A lone tryptophan, set among the small aliphatic and charged side chains of two helices, is the most distinctive residue of this site on histidinol phosphate phosphatase from Alphaproteobacteria. An acidic loop containing a histidine lies alongside. The binder was an 80-residue miniprotein that laid its four-stranded sheet across this surface. All structures and outcomes here are model predictions, and experiments might show different effects on binding.

Target sequence: MRPPRCQPIPRLPPRVEADQAMCADPATGQIHSQLDNDGLAEFLSGLVEVSRPVIRDWFRSGGAVEWKSDASPVTRADKAAETALRASIADRFPDDAILGEEHADQPGTGKTGYSWIIDPIDGTRAFVSGRPVFGTLVGLVFDNRPVAGLIDMPMLDECYVAVGGTTLLNGAVISTSDVTSLAQARIATTAPEALLADSLAAYNRLVSGAAVSTYGGDCHNYALLAAGHIDLVLEDGLATHDIMGVVEVIRGAGGVVTDKRGGPVSLDGTHSLLAAATPALHAEALAIVNAS

Starting binder sequence: RILAYFFLASKDGKRAMLIVLLEDDDGKEYGLAKVMKFKNKKDQEKARKDVASMDADALKKFAKKGNKEKTSNSVFIFND

Structure prediction before any mutation:
Amino acid sequence: MRPPRCQPIPRLPPRVEADQAMCADPATGQIHSQLDNDGLAEFLSGLVEVSRPVIRDWFRSGGAVEWKSDASPVTRADKAAETALRASIADRFPDDAILGEEHADQPGTGKTGYSWIIDPIDGTRAFVSGRPVFGTLVGLVFDNRPVAGLIDMPMLDECYVAVGGTTLLNGAVISTSDVTSLAQARIATTAPEALLADSLAAYNRLVSGAAVSTYGGDCHNYALLAAGHIDLVLEDGLATHDIMGVVEVIRGAGGVVTDKRGGPVSLDGTHSLLAAATPALHAEALAIVNAS
Amino acid sequence: RILAYFFLASKDGKRAMLIVLLEDDDGKEYGLAKVMKFKNKKDQEKARKDVASMDADALKKFAKKGNKEKTSNSVFIFND
Repeated sequence: MRPPRCQPIPRLPPRVEADQAMCADPATGQIHSQLDNDGLAEFLSGLVEVSRPVIRDWFRSGGAVEWKSDASPVTRADKAAETALRASIADRFPDDAILGEEHADQPGTGKTGYSWIIDPIDGTRAFVSGRPVFGTLVGLVFDNRPVAGLIDMPMLDECYVAVGGTTLLNGAVISTSDVTSLAQARIATTAPEALLADSLAAYNRLVSGAAVSTYGGDCHNYALLAAGHIDLVLEDGLATHDIMGVVEVIRGAGGVVTDKRGGPVSLDGTHSLLAAATPALHAEALAIVNAS
Repeated sequence: RILAYFFLASKDGKRAMLIVLLEDDDGKEYGLAKVMKFKNKKDQEKARKDVASMDADALKKFAKKGNKEKTSNSVFIFND
């Protein structure tokens, strides 16, 4: 029996068109040239098997902790986790480039155009204070743009993976909320002292209009936005490794991500993020952020 | 000297990763990683026990050497 002549699905834009803009094979929507998107999602999910144990071993592990020393637990956890992640990536993708925070960059062989961007512990302040809300970020970049991502919350067992326009939390498909107005929005930024002066003023304008505002959360704010529990995030002062792992997690869940001026996210040119659950909320927030 | 090591075993018994954090004579920290493949959980568990029984010199030597067939070894120099 053939499906009926009326199928409601053809009115939705196909995900394939978005994948063709950001994929290795436009005919299939394949993101990485060496495996299909299900395989890439499985690889990203599997990275937590080597990162979580080393991070958990150092978390809350000492008495007096000297903040930012080479001997500190957070520095040792960072180095161990980055070592593990790099080894997994290099074993599977020996031709790809790997950029991280703690190790010398590994250039690619030139045979592929892929770069892996690693931030083993995003939310260092949460880590050193014993708060279990820091994360591990891995971004896959092609042609200067993020094309797949991982946010892992090692202490919460929350693994967010985005490939091919879909975001999974522990293997289950998730989506952003349907909030379209700031007046109904739950908004977040990590720390007011991390915002540059015009961004702090912009965030305070958003707070004046928002339903709920919170501080804290680091990369977990983007994961919770992807999961529909936060509706808007503004961050500034970001490095490449803070950014490349989170973008596709939000987009694959139906969210919108730009820099604070509304510009596209790129590997070298982006240092702020404005992320929203819906296009309408993003547009409202963008106008407020950029109001003089 | 060895600062820490981890033996990270896959649940299916077919893979493991050994990670060793080290400090050289100049006080610089670096990492070694060895990806290992096994036919079954018994071989994986034997490798875990063998690694756990190694002294520091044996462990460093083991982590640096290539394994038989299709393993990868990496030396990572940390940015200090």

The binder's first strand faced the target helix carrying V50, V54 and W58. Its middle strands crossed the helix running from R76 to D91, and its tail followed the target's E102, H103 and A104. Each mutant was compared with the reference, the best design up to that point, which was initially the starting binder.

With L3A and A4G, predicted binding was essentially unchanged, and the reference stayed. On the binder's first strand, L3 had only grazed the target's R76, whereas A3 rested on W67. Position 4 gave up its contact with the target's W58 along with its methyl group. Either these contacts mattered little or the gain offset the loss.

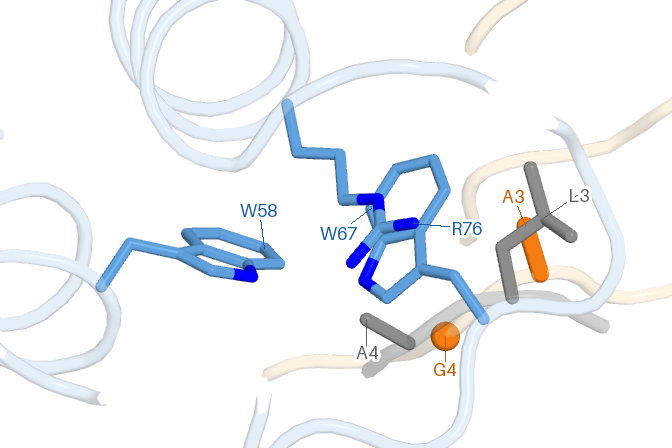
L3A and A4G near the target's W58, W67 and R76, with old side chains gray, new ones orange and target residues blue. These views use one predicted model apiece and draw its polar contacts as dashes; the text counts only contacts that most of the models share.

The mutant F6N, M17Q, F78I also came out about level in the prediction and was not kept. F6 had covered the target's V54, D57 and W58, while N6 touched V54 and hydrogen-bonded to D57. On the second strand, Q17 traded methionine's packing for hydrogen bonds to the target's S88 and the backbone of A84. The pose shifted, and I78 found no lasting partner. The new polar bonds may have compensated for lost packing.

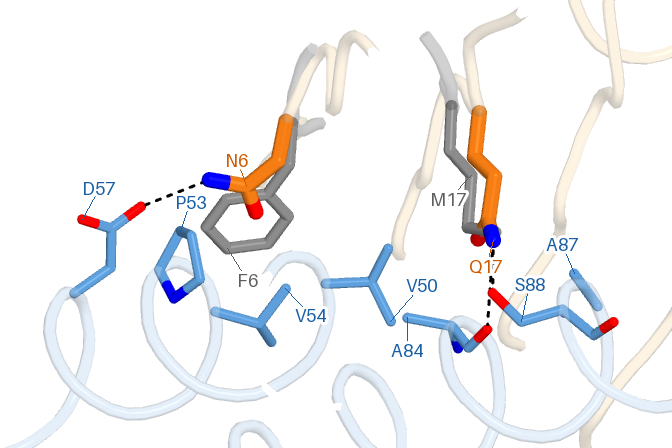
M17Q and F6N beside the target's V50, V54, D57, A84 and S88.

A33T with F76N gave a far poorer predicted binder. The mutant could not be placed confidently on the target, so its contacts are unknown. A33, on the third strand, had just brushed the target's T83 and A87, but F76, on the fourth, had lain against T83, R86, A87 and H103. Losing that broad ring is a likely cause, although threonine may also have crowded the helix.

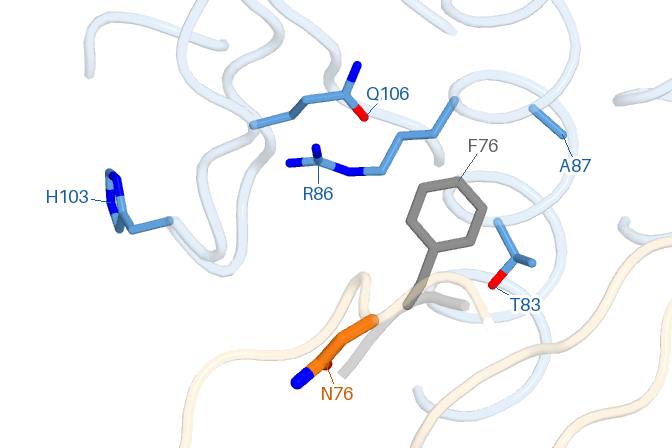
F76N with the target's T83, R86, A87 and H103.

Predicted binding was improved by L8I and I77P, and this mutant became the reference. I8 retained leucine's contacts with the target's V50 and P53 but not V54. P77 preserved the backbone hydrogen bond to the target's A104, and the neighboring F78 now reached E102. Isoleucine suits a strand and proline restricts backbone motion, so either might have helped hold the binder in shape.

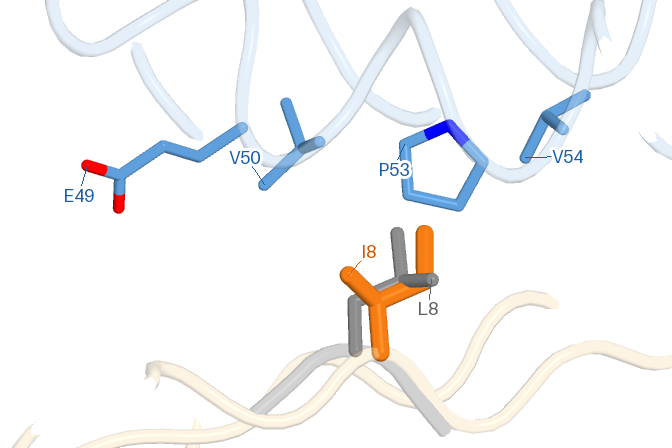
L8I facing the target's V50, P53 and V54.

A33G, K61E and S72T together came out ahead in the prediction and were all carried forward. T72, on the fourth strand, kept serine's hydrogen bond to the target's D91 and also packed against it. G33 remained at the margin of contact, and helical position 61 had no steady partner with either side chain. The binder's V35 newly met the target's A87, and L21 met W67. A snugger fit is plausible, but no single replacement can be credited.

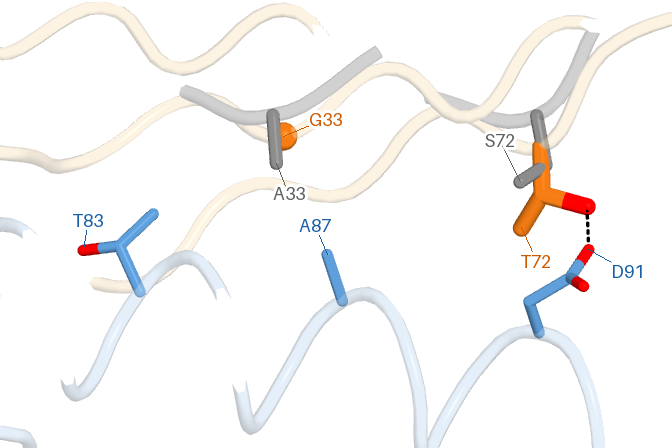
S72T and A33G by the target's T83, A87 and D91.

The combination E23D, P77L, F78N was a poorer predicted binder. The pose moved, L77 lacked the backbone bond to the target's A104, and N78 lost phenylalanine's packing against the target's K79 and H103. D23 gave up only a faint contact with the target's K68, so release of the tail seems the likelier explanation.

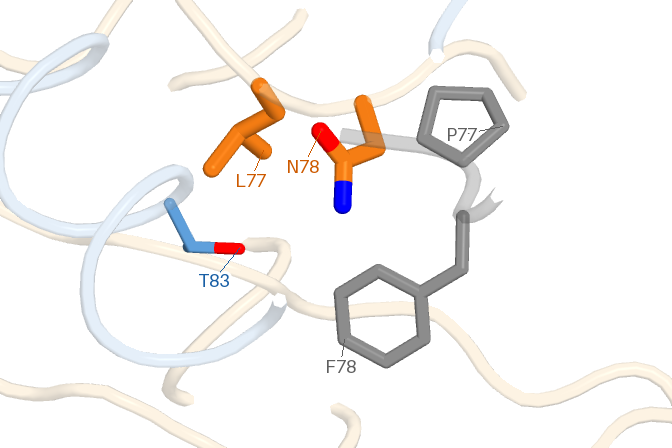
F78N and P77L near the target's T83, with the old binder laid onto the new pose.

L21W paired with N79R fell far behind in the prediction. On the second strand, W21 kept contact with the target's W67 and A80, left K79 and hydrogen-bonded to T83. In the tail, R79 maintained much of asparagine's bonding to the target loop and added a salt bridge to D105. These contacts do not explain so large a drop. Tryptophan may have been too bulky, since the binder's F6 also lost touch with the target's A80.

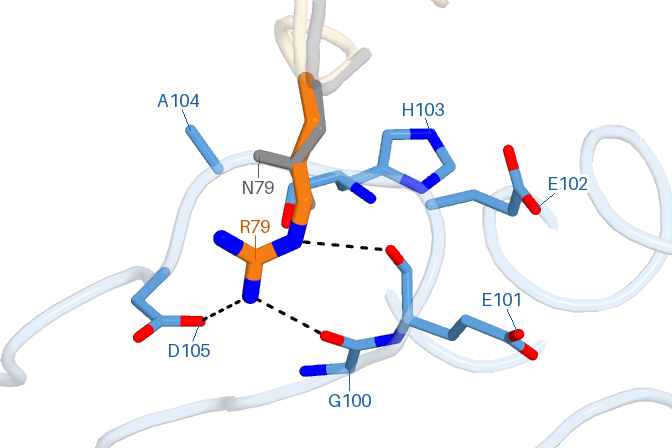
N79R along the target's loop from G100 to D105.

Predicted binding was reduced with M17A, E29Q and P77S. M17 had stretched between the target's helices, touching V50, A84, A87 and S88, whereas alanine scarcely reached V50. On the third strand, Q29 made a hydrogen bond to the target's K79 in place of a salt bridge. S77 kept the backbone bond. Both the vacated space and the lost charge could have contributed.

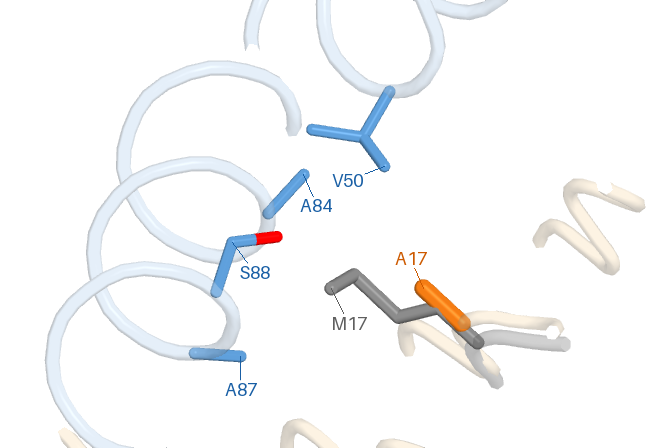
M17A amid the target's V50, A84, A87 and S88.

The mutant E23I, G33A, S74G likewise came out behind in the prediction. The binder's positions 23 and 74 lost only glancing contacts with the target's K68 and A90, and A33 skimmed the helix as glycine had. Elsewhere, V35 left the target's A87, and L21 left W67 and K79. The restored methyl may have disturbed the sheet's seating, or G74 may have loosened its strand.

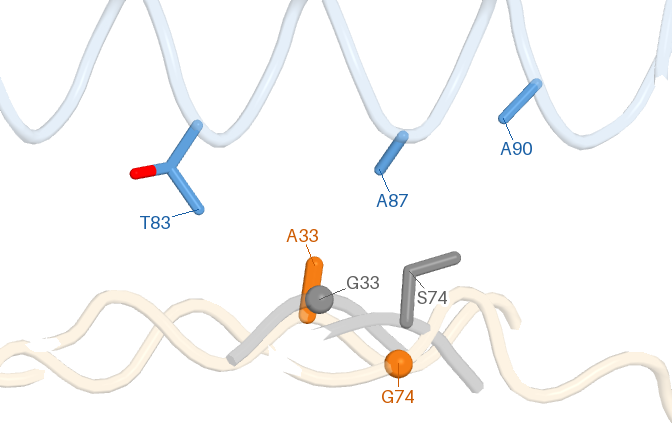
G33A and S74G near the target's T83, A87 and A90.

F6V with M17D produced a poorer predicted binder. In the reference, F6 spanned the target's V54, D57, W58 and A80, but valine reached only W58. D17 hardly met the target's V50 and S88, and it brought a charge to a largely nonpolar patch. Both side chains were probably too short to fill the space between the helices.

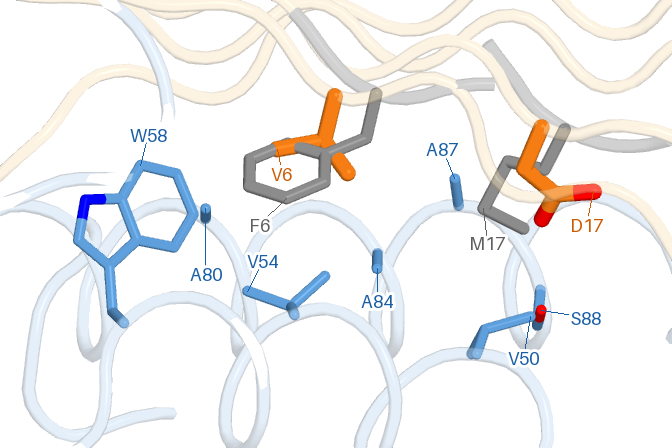
F6V and M17D with the target's V50, V54, W58, A80, A84, A87 and S88.

When F76Y and N79Y were combined, predicted binding was reduced. Y76 held on to the target's R86 but lost T83, A87 and H103, suggesting that even an added hydroxyl may fit poorly there. Y79 only grazed the target's E102 and made none of asparagine's hydrogen bonds to the loop backbone. Either loss could account for the outcome.

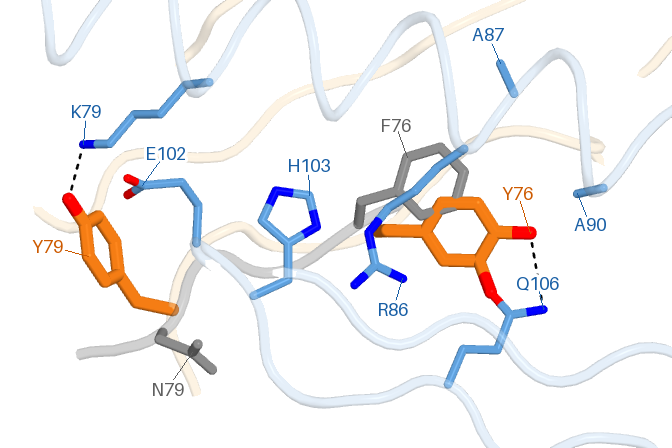
F76Y and N79Y beside the target's R86, A87, E102 and H103.

I8T, E23D and F78Q made a much poorer predicted binder. In a shifted pose, T8 touched the target's P53 instead of V50, and neither D23 nor Q78 had a steady partner. The binder's T72 also lost its hydrogen bond to the target's D91. As with asparagine earlier, a polar amide at 78 accompanied displacement, though both mutants also carried E23D.

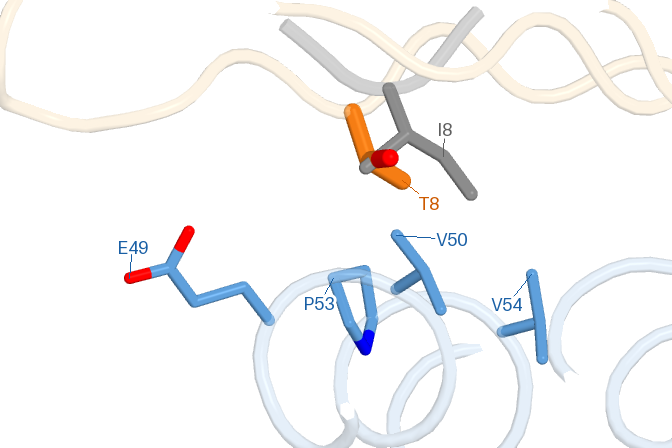
I8T next to the target's V50, P53 and V54.

Predicted binding dropped sharply with F6M and M17P. M6 lay along the target's P53, V54 and D57 but missed W58 and A80, while P17 retained only V50. Proline lacks the backbone NH used in strand pairing, so within the second strand it may have distorted the sheet as well as removing packing.

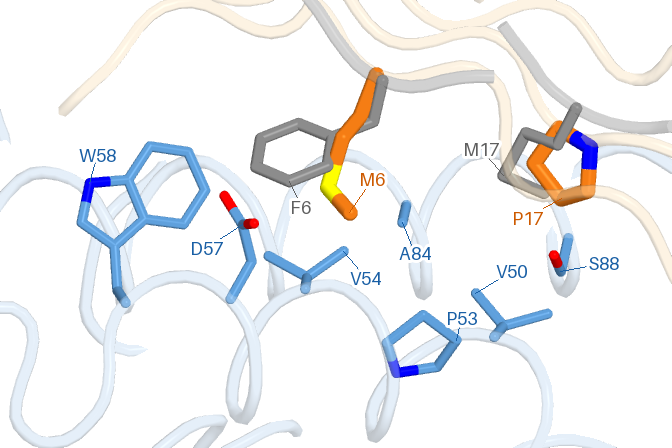
F6M and M17P with the target's V50, P53, V54, D57, W58, A84 and S88.

The mutant F78I, N79K was a better predicted binder and became the reference. This time I78 packed against the target's K79 and H103, as phenylalanine had. The binder's new K79 kept the backbone pairing with the target's E102, hydrogen-bonded to the backbone of G100 and lay along E102, H103 and A104. A positive charge plausibly suits this acidic loop, although no salt bridge appeared. Arginine had made similar contacts, which casts suspicion on L21W in that earlier mutant without proving it responsible.

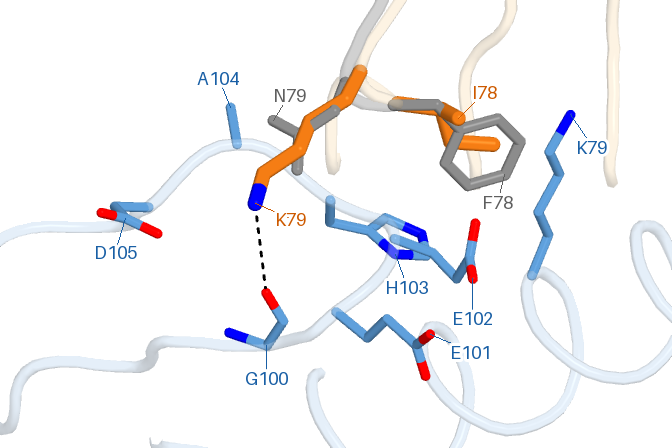
N79K and F78I by the target's K79 and its loop from G100 to D105.

F6N together with L32I came out behind in the prediction. N6 hydrogen-bonded to the target's D57 and touched V54 and W58, but did not reach A80. Position 32, on the third strand, stayed marginal to the target's T83. The missing ring seems the likelier cause, although F6N had been tolerated earlier with different companions and a shifted pose.

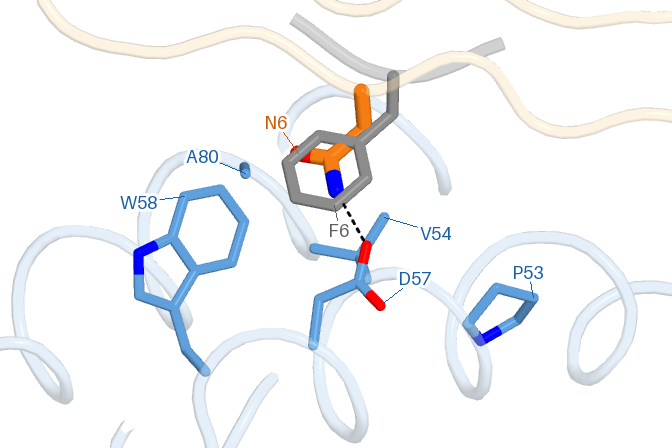
F6N facing the target's V54, D57, W58 and A80.

I19V and N40S left predicted binding about the same and were not carried forward. On the second strand, V19 preserved isoleucine's packing on the target's T83 and A84 and also touched A80. Loop position 40 had no regular partner before or after. A smaller branched side chain apparently sufficed over this alanine-rich surface.

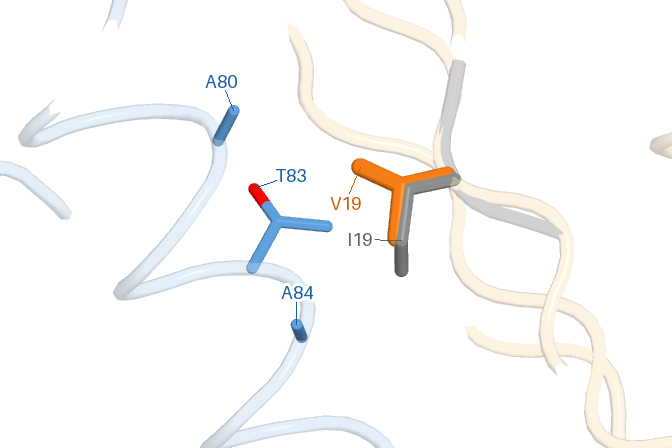
I19V over the target's A80, T83 and A84.

With E29D and F76L, predicted binding was greatly reduced. The shorter D29 formed its salt bridge with the target's R76 instead of K79, though it still touched the latter. L76 kept none of phenylalanine's contacts, the pose shifted, and the binder's T72 and P77 lost their hydrogen bonds to the target's D91 and A104. Hydrophobicity alone therefore seemed insufficient at 76, although E29D may have contributed to the shift.

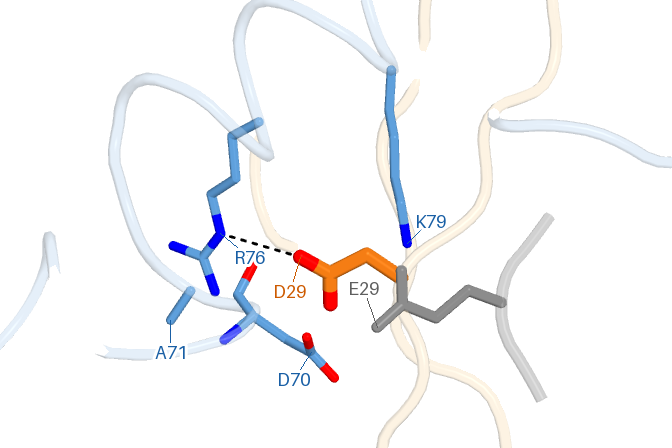
E29D near the target's R76 and K79.

The best design overall was the F78I, N79K mutant, which also carried L8I, A33G, K61E, S72T and I77P. It was a far better predicted binder than the start, and its interface was modelled with confidence.

Final binder sequence: RILAYFFIASKDGKRAMLIVLLEDDDGKEYGLGKVMKFKNKKDQEKARKDVASMDADALKEFAKKGNKEKTTNSVFPIKD

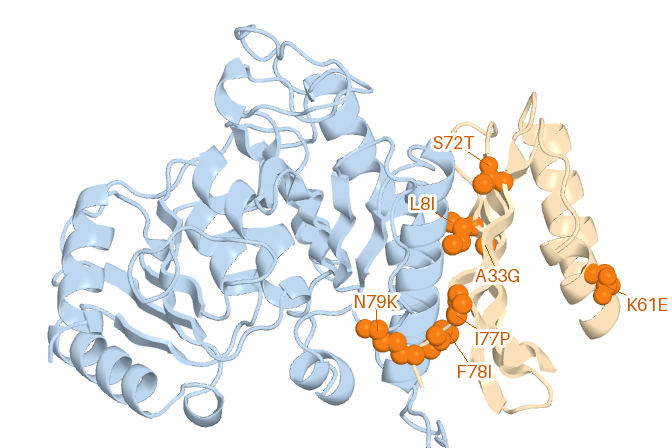
The final complex, with the target pale blue, the binder pale orange and side chains that differ from the start as orange spheres.

For this target, the predictions favor a sheet that covers both helices with nonpolar side chains. Phenylalanine at binder position 76, against the target's T83, R86, A87 and H103, has the strongest support, since every mutant lacking it fell behind. Also favored are phenylalanine at 6 beside the target's W58, a long uncharged side chain such as methionine at 17, and aliphatic residues at 8, 19 and 21.

Around that core, the favored binder has glycine at 33, glutamate at 29 for the target's K79, and threonine at 72 for D91. Its tail pairs with the backbone of the target's E102 and A104, using proline at 77, a hydrophobic residue at 78 and lysine at 79. Because replacements were always tested in groups, each preference is an inference. The predictions argue against short or charged side chains or proline at 17, tryptophan at 21, polar amides at 78 and tyrosine at 79.